# Antibody variants against a MerR family regulator

The target is a MerR HTH family regulatory protein from Actinomycetes, possibly a single domain of it.

Target sequence: MKQRTRGRTVPTELAALAAGVSAATIRKWASRGRLTRYGSRNKAEYSLDELREILRENAARIAV

Starting antibody Fv, with each chain numbered sequentially: VH: QVQLQQSGPRLVRPSQTLSLTCAISGDSVSTIGLAWSWIRQSPSRGLEWLGRTVYVEEWFNDYAVSVKSRITVNPDTSRNQFTLQLNSVTPEDTALYYCARGLTKGGIPVPGAFEYWGQGTLVTVSS VL: QSALTQPASVSGSPGQSITISCTGTSSNIGGNDYVNWYQQHPDKAPKVLLYEVSKRPSGVSSRFSGSKSGNTASLTISGLQAEDQADYHCSSKVGLGGTVFGGGTKLTVL

Structure prediction before any mutation:
Amino acid sequence: MKQRTRGRTVPTELAALAAGVSAATIRKWASRGRLTRYGSRNKAEYSLDELREILRENAARIAV
Amino acid sequence: QVQLQQSGPRLVRPSQTLSLTCAISGDSVSTIGLAWSWIRQSPSRGLEWLGRTVYVEEWFNDYAVSVKSRITVNPDTSRNQFTLQLNSVTPEDTALYYCARGLTKGGIPVPGAFEYWGQGTLVTVSS
Amino acid sequence: QSALTQPASVSGSPGQSITISCTGTSSNIGGNDYVNWYQQHPDKAPKVLLYEVSKRPSGVSSRFSGSKSGNTASLTISGLQAEDQADYHCSSKVGLGGTVFGGGTKLTVL
């Protein structure tokens, strides 16, 4: 069983704002395994550390 | 009431760095979920969103692709302000620069909507 | 070129209704509801009129209404008044971040 370090998490709307994307994109990233979904069925939260890694990856592709 | 007061030079030489400051009253730059943006306006390109900083437990930045390699937007919590740095300017960067705060409704941020604006700073990039 | 296309100018008489269009693509207007409208009088900063297609902030007259169909958003101003003479800008969020604006429309009230 894989242990995960949760870190700071925020609700979907704040995750979307931080990443500069839509809430739908946040949910898409979660469904594709790029983000870990935390919280209850009705109150999704997402890790800020994972968001930063995605943003870093996206920035690296654009900067080429 | 929320007010944004801009300051900075009005003339910048090509290849230099354009630096502008937006001082905030009536809000805190570190209020969770308030996005702080720079937007410019020119006759040839109209309004252009350049980038923003936002505090969501940590600071996050997002920049327009067209300027991403040259721009930095920094918060300054001790002075309750945020700044624009735009490196390596050319005459095409001549514009009226605005700072702006994102719109909220019931405390929930509305992406891409700007409720409060600074007075504007006309910056000329010329030899 | 602006990412969103607006007519350069429109005109109307006091009391009439006018509509300003804003056309983009499926990657902006067609792909999300973060579509906004701003009014800008000469020498002043823009003022938000509508957000999320059709929602009005407090203090904005119900004479201003908005809609969207496909890749085109519309601002309608009913009961035109002289004070409505201004530039009007649309904006939309882009899929992977950022905001794009239309080229602006100058409204003249005759």
């Amino acid at each position: 069983m894989k242990q995960r370090t949760r870190g700071r998490t925020v609700p979907t709307e704040l995750a979307a704002l931080a990443a500069g994307v839509s809430a739908a994109t946040i949910r898409k990233w979660a469904s594709r395994g790029r983000l870990t979904r935390y919280g209850s069925r009705n109150k999704a939260e997402y890790s800020l550390d994972e968001l930063r890694e995605i943003l870093r990856e996206n920035a690296a592709r654009i900067a080429v | 009431q929320v007010q944004l007061q801009q300051s900075g030079p009005r003339l910048v030489r090509p290849s230099q760095t354009l630096s502008l400051t937006c001082a905030i009253s009536g809000d805190s730059v570190s209020t969770i979920g308030l996005a702080w943006s720079w937007i410019r306006q020119s006759p040839s390109r109209g309004l252009e969103w350049l980038g923003r900083t936002v505090y969501v437990e940590e600071w996050f930045n997002d920049y327009a692709v067209s300027v991403k390699s040259r721009i930095t937007v920094n918060p300054d919590t001790s002075r309750n302000q945020f700044t624009l740095q735009l490196n390596s300017v050319t005459p095409e960067d001549t514009a009226l620069y605005y700072c702006a705060r994102g719109l909220t409704k019931g405390g929930i941020p509305v992406p891409g909507a700007f409720e409060y604006w600074g007075q504007g700073t006309l910056v000329t990039v010329s030899s | 070129q602006s990412a969103l296309t607006q007519p350069a100018s429109v005109s109307g008489s006091p009391g009439q209704s006018i509509t300003i269009s804003c056309t983009g693509t499926s990657s902006n207007i067609g792909g999300n509801d973060y579509v906004n409208w701003y009014q800008q009088h000469p020498d002043k900063a823009p003022k938000v009129l509508l957000y999320e297609v059709s929602k009005r902030p407090s203090g904005v007259s119900s004479r201003f209404s908005g809609s969207k169909s496909g890749n085109t958003a519309s601002l309608t101003i009913s009961g035109l008044q002289a004070e409505d003479q201004a530039d009007y800008h649309c904006s939309s969020k882009v899929g992977l971040g950022g905001t794009v604006f239309g080229g602006g429309t100058k409204l003249t009230v005759l």

All structures and changes in binding described here are computed predictions, not laboratory measurements.

## Heavy CDR-H2 and light CDR-L1

The first design changes heavy Glu58 to Arg, which is expected to reduce affinity sharply. In the starting antibody, our template for comparison, this CDR-H2 glutamate rests against target Leu48 and forms a salt bridge with target Arg52, although it also lies near the negative target Asp49. With arginine, no reliable binding arrangement is predicted. Reversing the charge probably costs more at target Arg52 than it could gain at Asp49, and the template stays as it is.

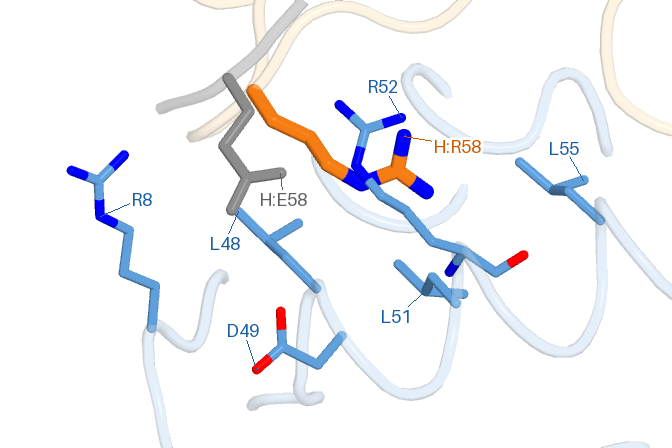
Heavy Glu58 to Arg is overlaid on the template's pose, with the old side chain gray, the new one orange, and target residues including Leu48, Asp49 and Arg52 blue. Here and below, any dashes link polar atoms that lie close in one sampled model; the discussion ignores those that don't recur across predictions.

Pairing heavy Phe60 to Arg with light Tyr34 to Phe is expected to reduce affinity greatly. Heavy Phe60 normally sits against target Ala18, Leu48 and Arg52, while light Tyr34, in CDR-L1, meets target Ser22. The variant cannot be placed on the target with confidence. A positive charge beside target Arg52 is a plausible cause, but the effects of the two replacements cannot be separated.

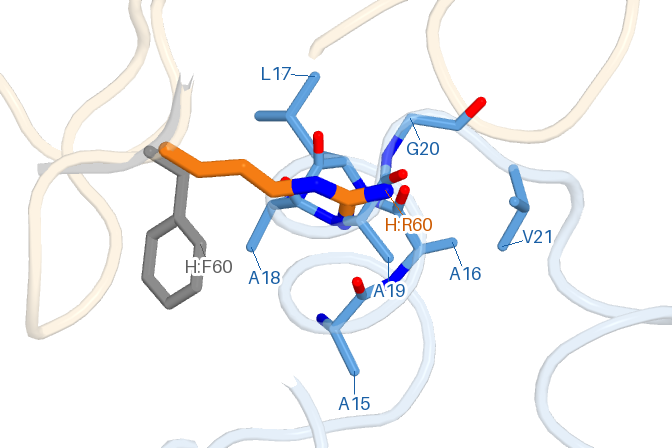
Heavy Phe60 to Arg is overlaid on the template's pose near target Leu17, Ala18, Ala19 and Gly20.

## The heavy loops around target Glu13 to Ala18

In CDR-H3, heavy Thr104 to Val is expected to enhance affinity. Neither residue makes a lasting contact with the target, but nearby heavy Ile108 now packs against target Glu13. Valine keeps the branched shape of threonine while exchanging a hydroxyl for a methyl group, so it may act indirectly, through the way the loop settles. This design becomes the template.

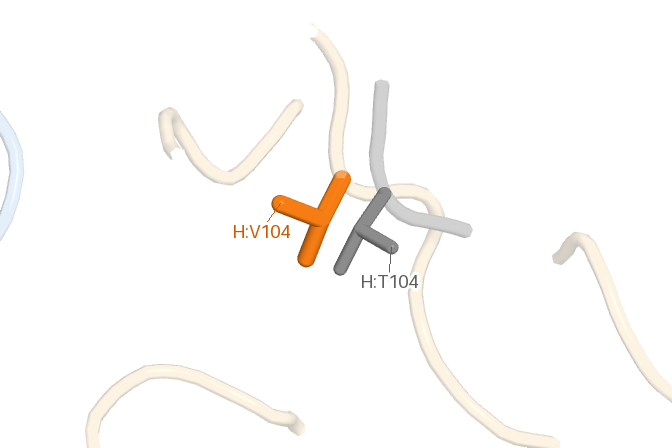
Heavy Thr104 to Val is shown with no target residue close enough to draw.

A large loss of affinity is expected from heavy Arg52 to Leu. The binder's arginine, in CDR-H2, hydrogen bonds to the backbone of target Leu17 and Ala18, near the end of a helix. Leucine is shorter and its side chain cannot donate hydrogen bonds, which may explain why no dependable complex is predicted.

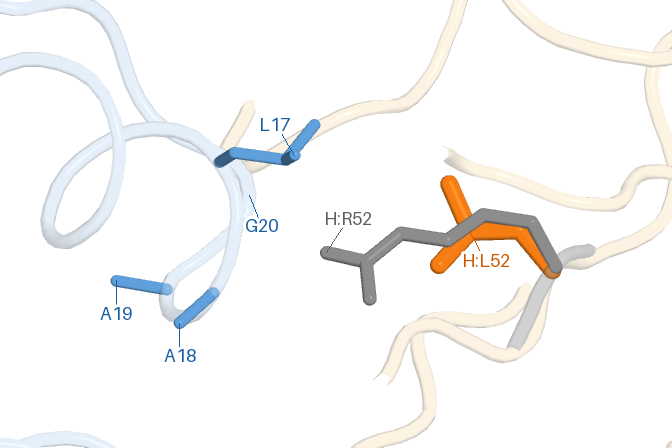
Heavy Arg52 to Leu is superimposed on the template's pose beside target Leu17, Ala18, Ala19 and Gly20.

The next design combines heavy Val56 to Pro with light Tyr34 to Asn, and is expected to reduce affinity. Proline retains the valine's contacts with target Leu14 and Ala18 but loses Val10, and the asparagine gives up the tyrosine's contact with target Ser22.

The changes spread. Heavy Glu57 trades target Leu48 for Val10 and Leu14, and heavy Glu58 gains a salt bridge to target Arg8. Heavy Ile108 and Pro109 lose contact with target Glu13 and Leu14, respectively. The lost packing seems to outweigh the gains, though neither replacement can be blamed individually, and neither is kept.

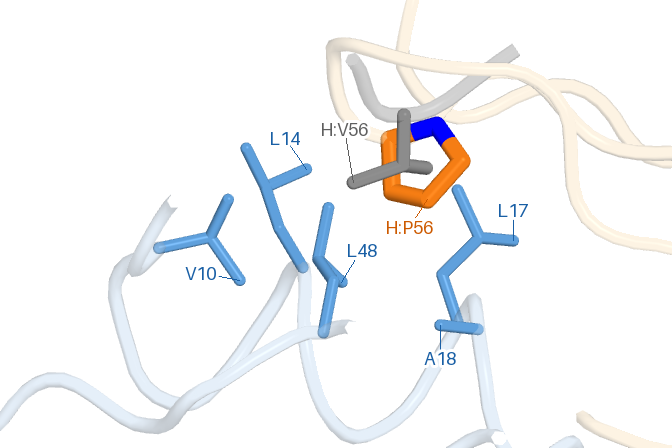
Heavy Val56 to Pro is shown with target Val10, Leu14, Leu17, Ala18 and Leu48.

Taken alone, heavy Phe60 to Gln is expected to reduce affinity strongly. The aromatic ring that lay against target Ala18, Leu48 and Arg52 gives way to a flexible polar amide, and the binder's placement becomes uncertain. This suggests that the patch needs a broad nonpolar side chain, and that even an uncharged polar one suits it poorly.

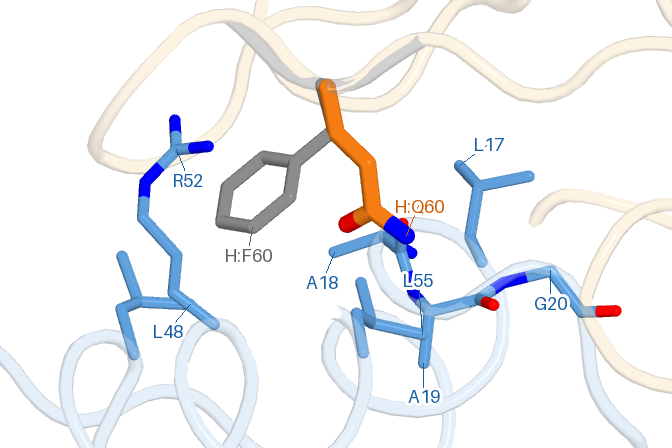
Heavy Phe60 to Gln is overlaid on the template's pose near target Ala18, Leu48, Arg52 and Leu55.

Heavy Ile32 to Phe, in CDR-H1, comes together with heavy Ile108 to Leu, and the pair is expected to reduce affinity by a wide margin. Where heavy Ile32 only grazes target Leu14, phenylalanine presses against both Arg8 and Leu14. Heavy Leu108 meets target Pro11 instead of Glu13.

Further contacts appear between heavy Val56 and target Leu48, heavy Pro111 and target Leu17, and light Asn32 and target Ser22. Heavy Glu58 also escapes the like charge of target Asp49. However, heavy Val56 loses target Val10, and heavy Trp59 loses its backbone hydrogen bond to target Arg52. The new shapes may shift CDR-H2 out of its preferred position, so added contacts need not mean a better fit.

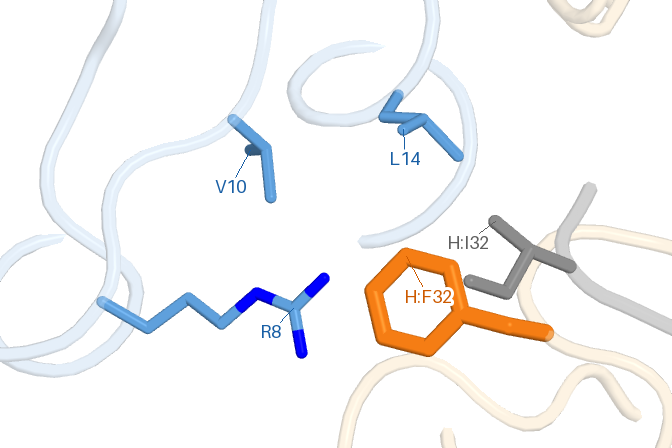
Heavy Ile32 to Phe is shown beside target Arg8, Val10 and Leu14.

Changing both heavy Arg52 to Tyr and heavy Phe60 to Thr is expected to reduce affinity severely. The design removes the arginine that bonds to the backbone of target Leu17 and Ala18, along with the ring that covers target Ala18, Leu48 and Arg52. No convincing bound structure emerges. Given the earlier single replacements at these positions, either loss might suffice.

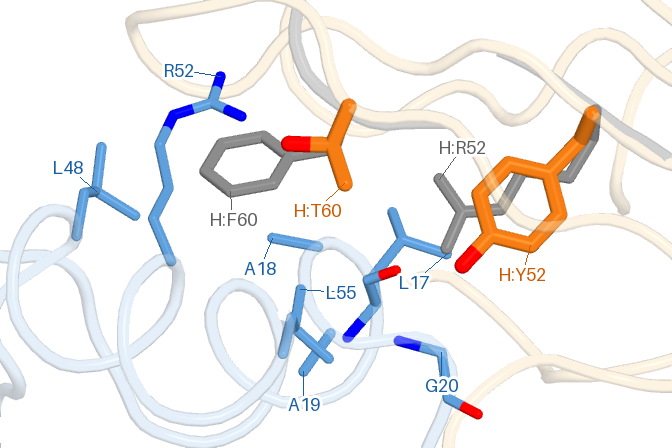
Heavy Arg52 to Tyr and Phe60 to Thr are overlaid on the template's pose near target Leu17, Ala18, Leu48 and Arg52.

Back in CDR-H3, heavy Pro109 to Ser is expected to enhance affinity. Proline lies against target Leu14 and Leu17, whereas serine only brushes Leu17. Meanwhile, heavy Ile108 gains contact with target Leu14. Releasing the proline's constraint on the backbone may let its hydrophobic neighbor fit the helix better. Heavy Ser109 joins Val104 in the template.

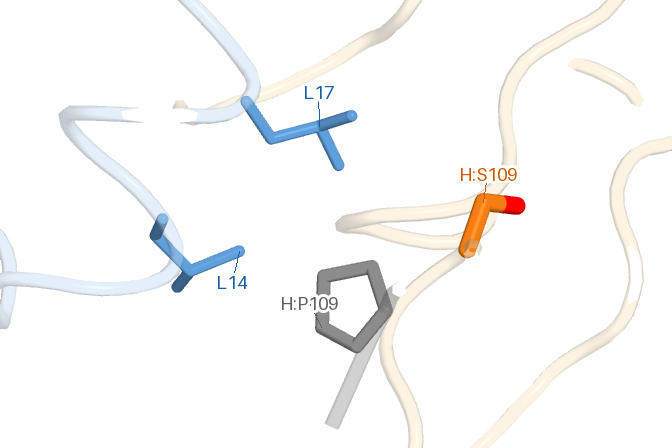
Heavy Pro109 to Ser is shown with target Leu14 and Leu17.

## Light CDR-L3 and the surface around target Gly20

Heavy Phe60 to Leu, combined with light Gly97 to Asn, is expected to reduce affinity steeply. In the template, heavy Phe60 contacts target Ala18, Leu48 and Arg52, and light Gly97 just reaches target Gly20. The variant has no well-defined position on the target. Leucine may be too small to stand in for the ring, or asparagine may crowd CDR-L3, but this design cannot tell us which.

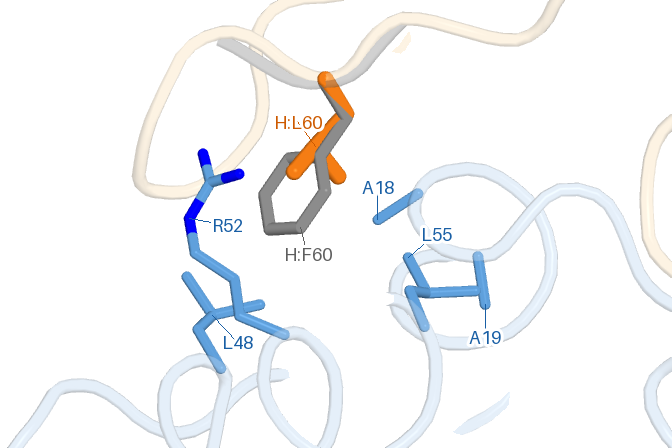
Heavy Phe60 to Leu is superimposed on the template's pose near target Ala18, Leu48 and Arg52.

Light Gly95 to Asp is expected to leave affinity about the same. Glycine skims target Gly20, Val21 and Ser22, while aspartate forms a hydrogen bond to target Thr25. That bond may only repay the cost of drawing a charged group partly out of water. The template is unchanged.

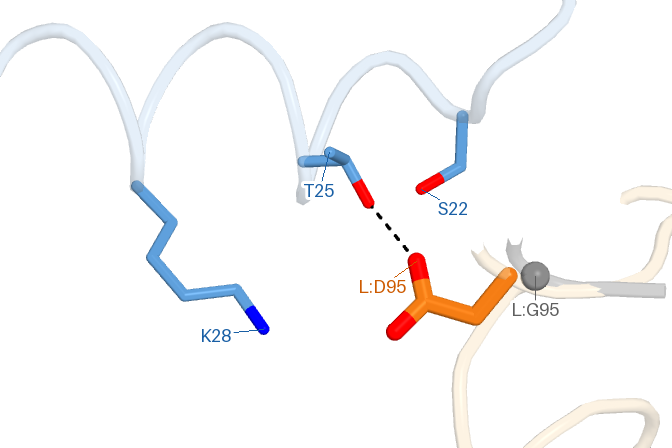
Light Gly95 to Asp is shown with target Ser22, Thr25 and Lys28.

When light Lys93 to Phe accompanies light Gly95 to Asp, the design is expected to enhance affinity. Lysine hydrogen bonds to the backbone of target Gly20 and touches Val21; phenylalanine gives up that bond and lies against both residues. Light Asp95 now packs against target Val21 and Thr25, with hydrogen bonds to Thr25 and the Ser22 backbone. Light Leu96 adds a backbone-to-backbone hydrogen bond with target Gly20 and contacts target Val21 and Asn58.

Since aspartate alone makes little difference, the ring probably helps seat CDR-L3 against the target loop. Light Phe93 is not tested by itself, so whether it needs the aspartate remains open. Both replacements enter the template.

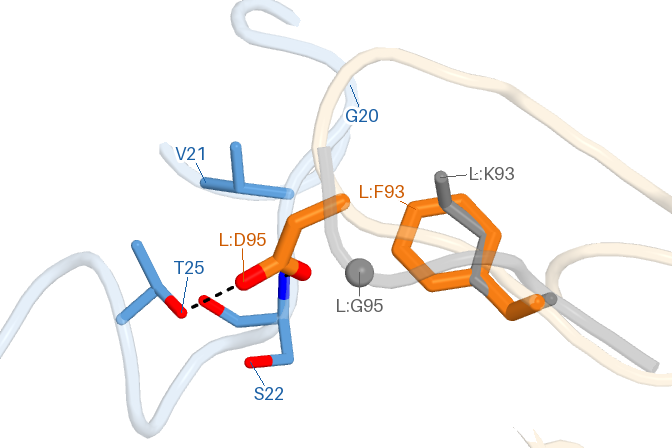
Light Lys93 to Phe and Gly95 to Asp are shown with target Gly20, Val21, Ser22 and Thr25.

## The surface around target Leu14

A design carrying heavy Gly33 to Asn and light Val94 to Ala is expected to reduce affinity greatly. Both original residues make only glancing contact, heavy Gly33 with target Leu14 and Leu17, and light Val94 with target Gly20. These contacts do little to explain why the modelled complex becomes unreliable. Either residue may support the shape of its loop.

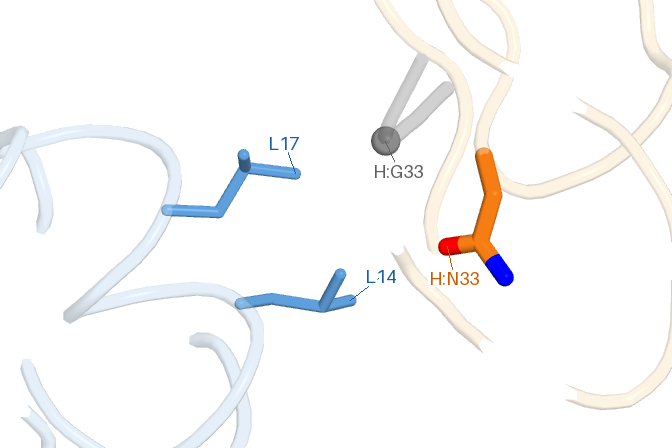
Heavy Gly33 to Asn is shown near target Leu14 and Leu17.

Heavy Val56 to Met is expected to reduce affinity sharply. Valine fits among target Val10, Leu14 and Ala18, while the methionine variant yields no trustworthy placement. Both side chains are hydrophobic, so shape is the likely issue: a compact, branched residue seems to suit this site better than a long, flexible one.

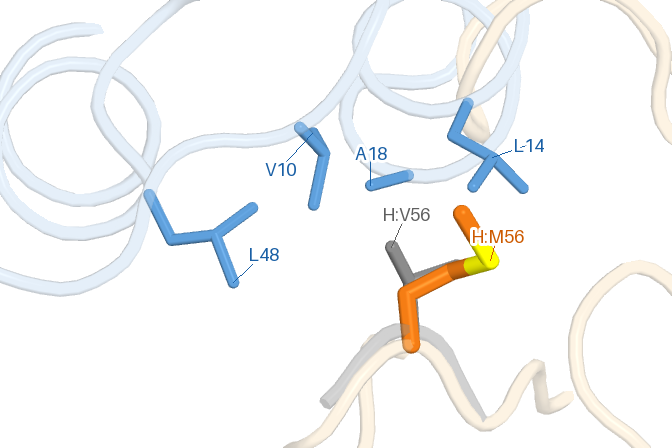
Heavy Val56 to Met is overlaid on the template's pose among target Val10, Leu14, Ala18 and Leu48.

Little change in affinity is expected from heavy Ile32 to Leu. Both residues rest against target Leu14, and their similar size and nonpolar character appear to serve equally well. The template keeps isoleucine.

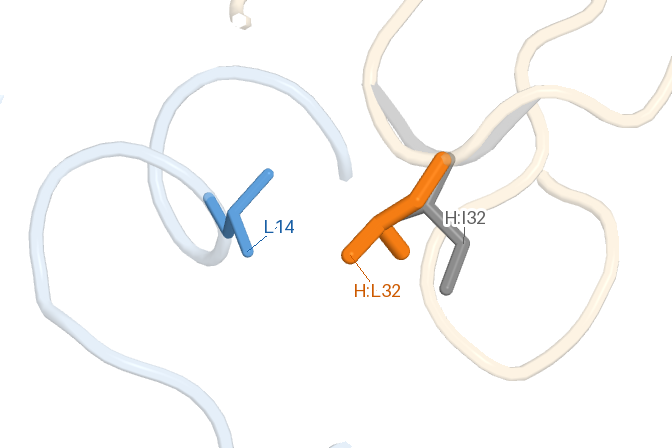
Heavy Ile32 to Leu is shown beside target Leu14.

## The whole interface

The best design carries heavy Thr104 to Val, heavy Pro109 to Ser, light Lys93 to Phe and light Gly95 to Asp. Together they are expected to enhance affinity greatly over the starting antibody, and the interface is modelled with confidence.

Its sequence is: VH: QVQLQQSGPRLVRPSQTLSLTCAISGDSVSTIGLAWSWIRQSPSRGLEWLGRTVYVEEWFNDYAVSVKSRITVNPDTSRNQFTLQLNSVTPEDTALYYCARGLVKGGISVPGAFEYWGQGTLVTVSS VL: QSALTQPASVSGSPGQSITISCTGTSSNIGGNDYVNWYQQHPDKAPKVLLYEVSKRPSGVSSRFSGSKSGNTASLTISGLQAEDQADYHCSSFVDLGGTVFGGGTKLTVL

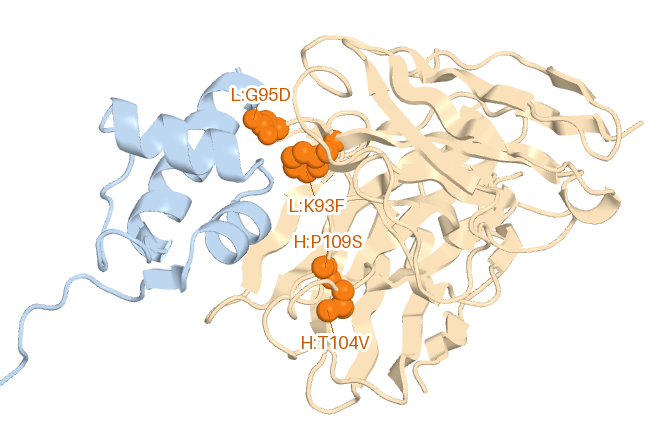
The final complex is shown with the target pale blue, the binder pale orange, and side chains that differ from the start as orange spheres.

The predictions favor a binder anchored by CDR-H2. They prefer heavy Arg52 for bonding to the target backbone at Leu17, and compact heavy Val56 among target Val10, Leu14 and Ala18. They also favor acidic heavy Glu58 opposite target Arg52, and aromatic heavy Phe60 across target Ala18, Leu48 and Arg52.

Around that core, they favor light Phe93 together with Asp95, bringing packing and hydrogen bonds to the target from Gly20 to Thr25. In CDR-H3, heavy Val104 and Ser109 appear to help Ile108 reach target Glu13 and Leu14, while heavy position 32 accepts either isoleucine or leucine.

The predictions argue against a positive charge at heavy 58, a polar residue at heavy 60, a longer side chain at heavy 56, and removal of the arginine at heavy 52. New contacts elsewhere appear worthwhile only when CDR-H2 keeps its modelled hold on the target.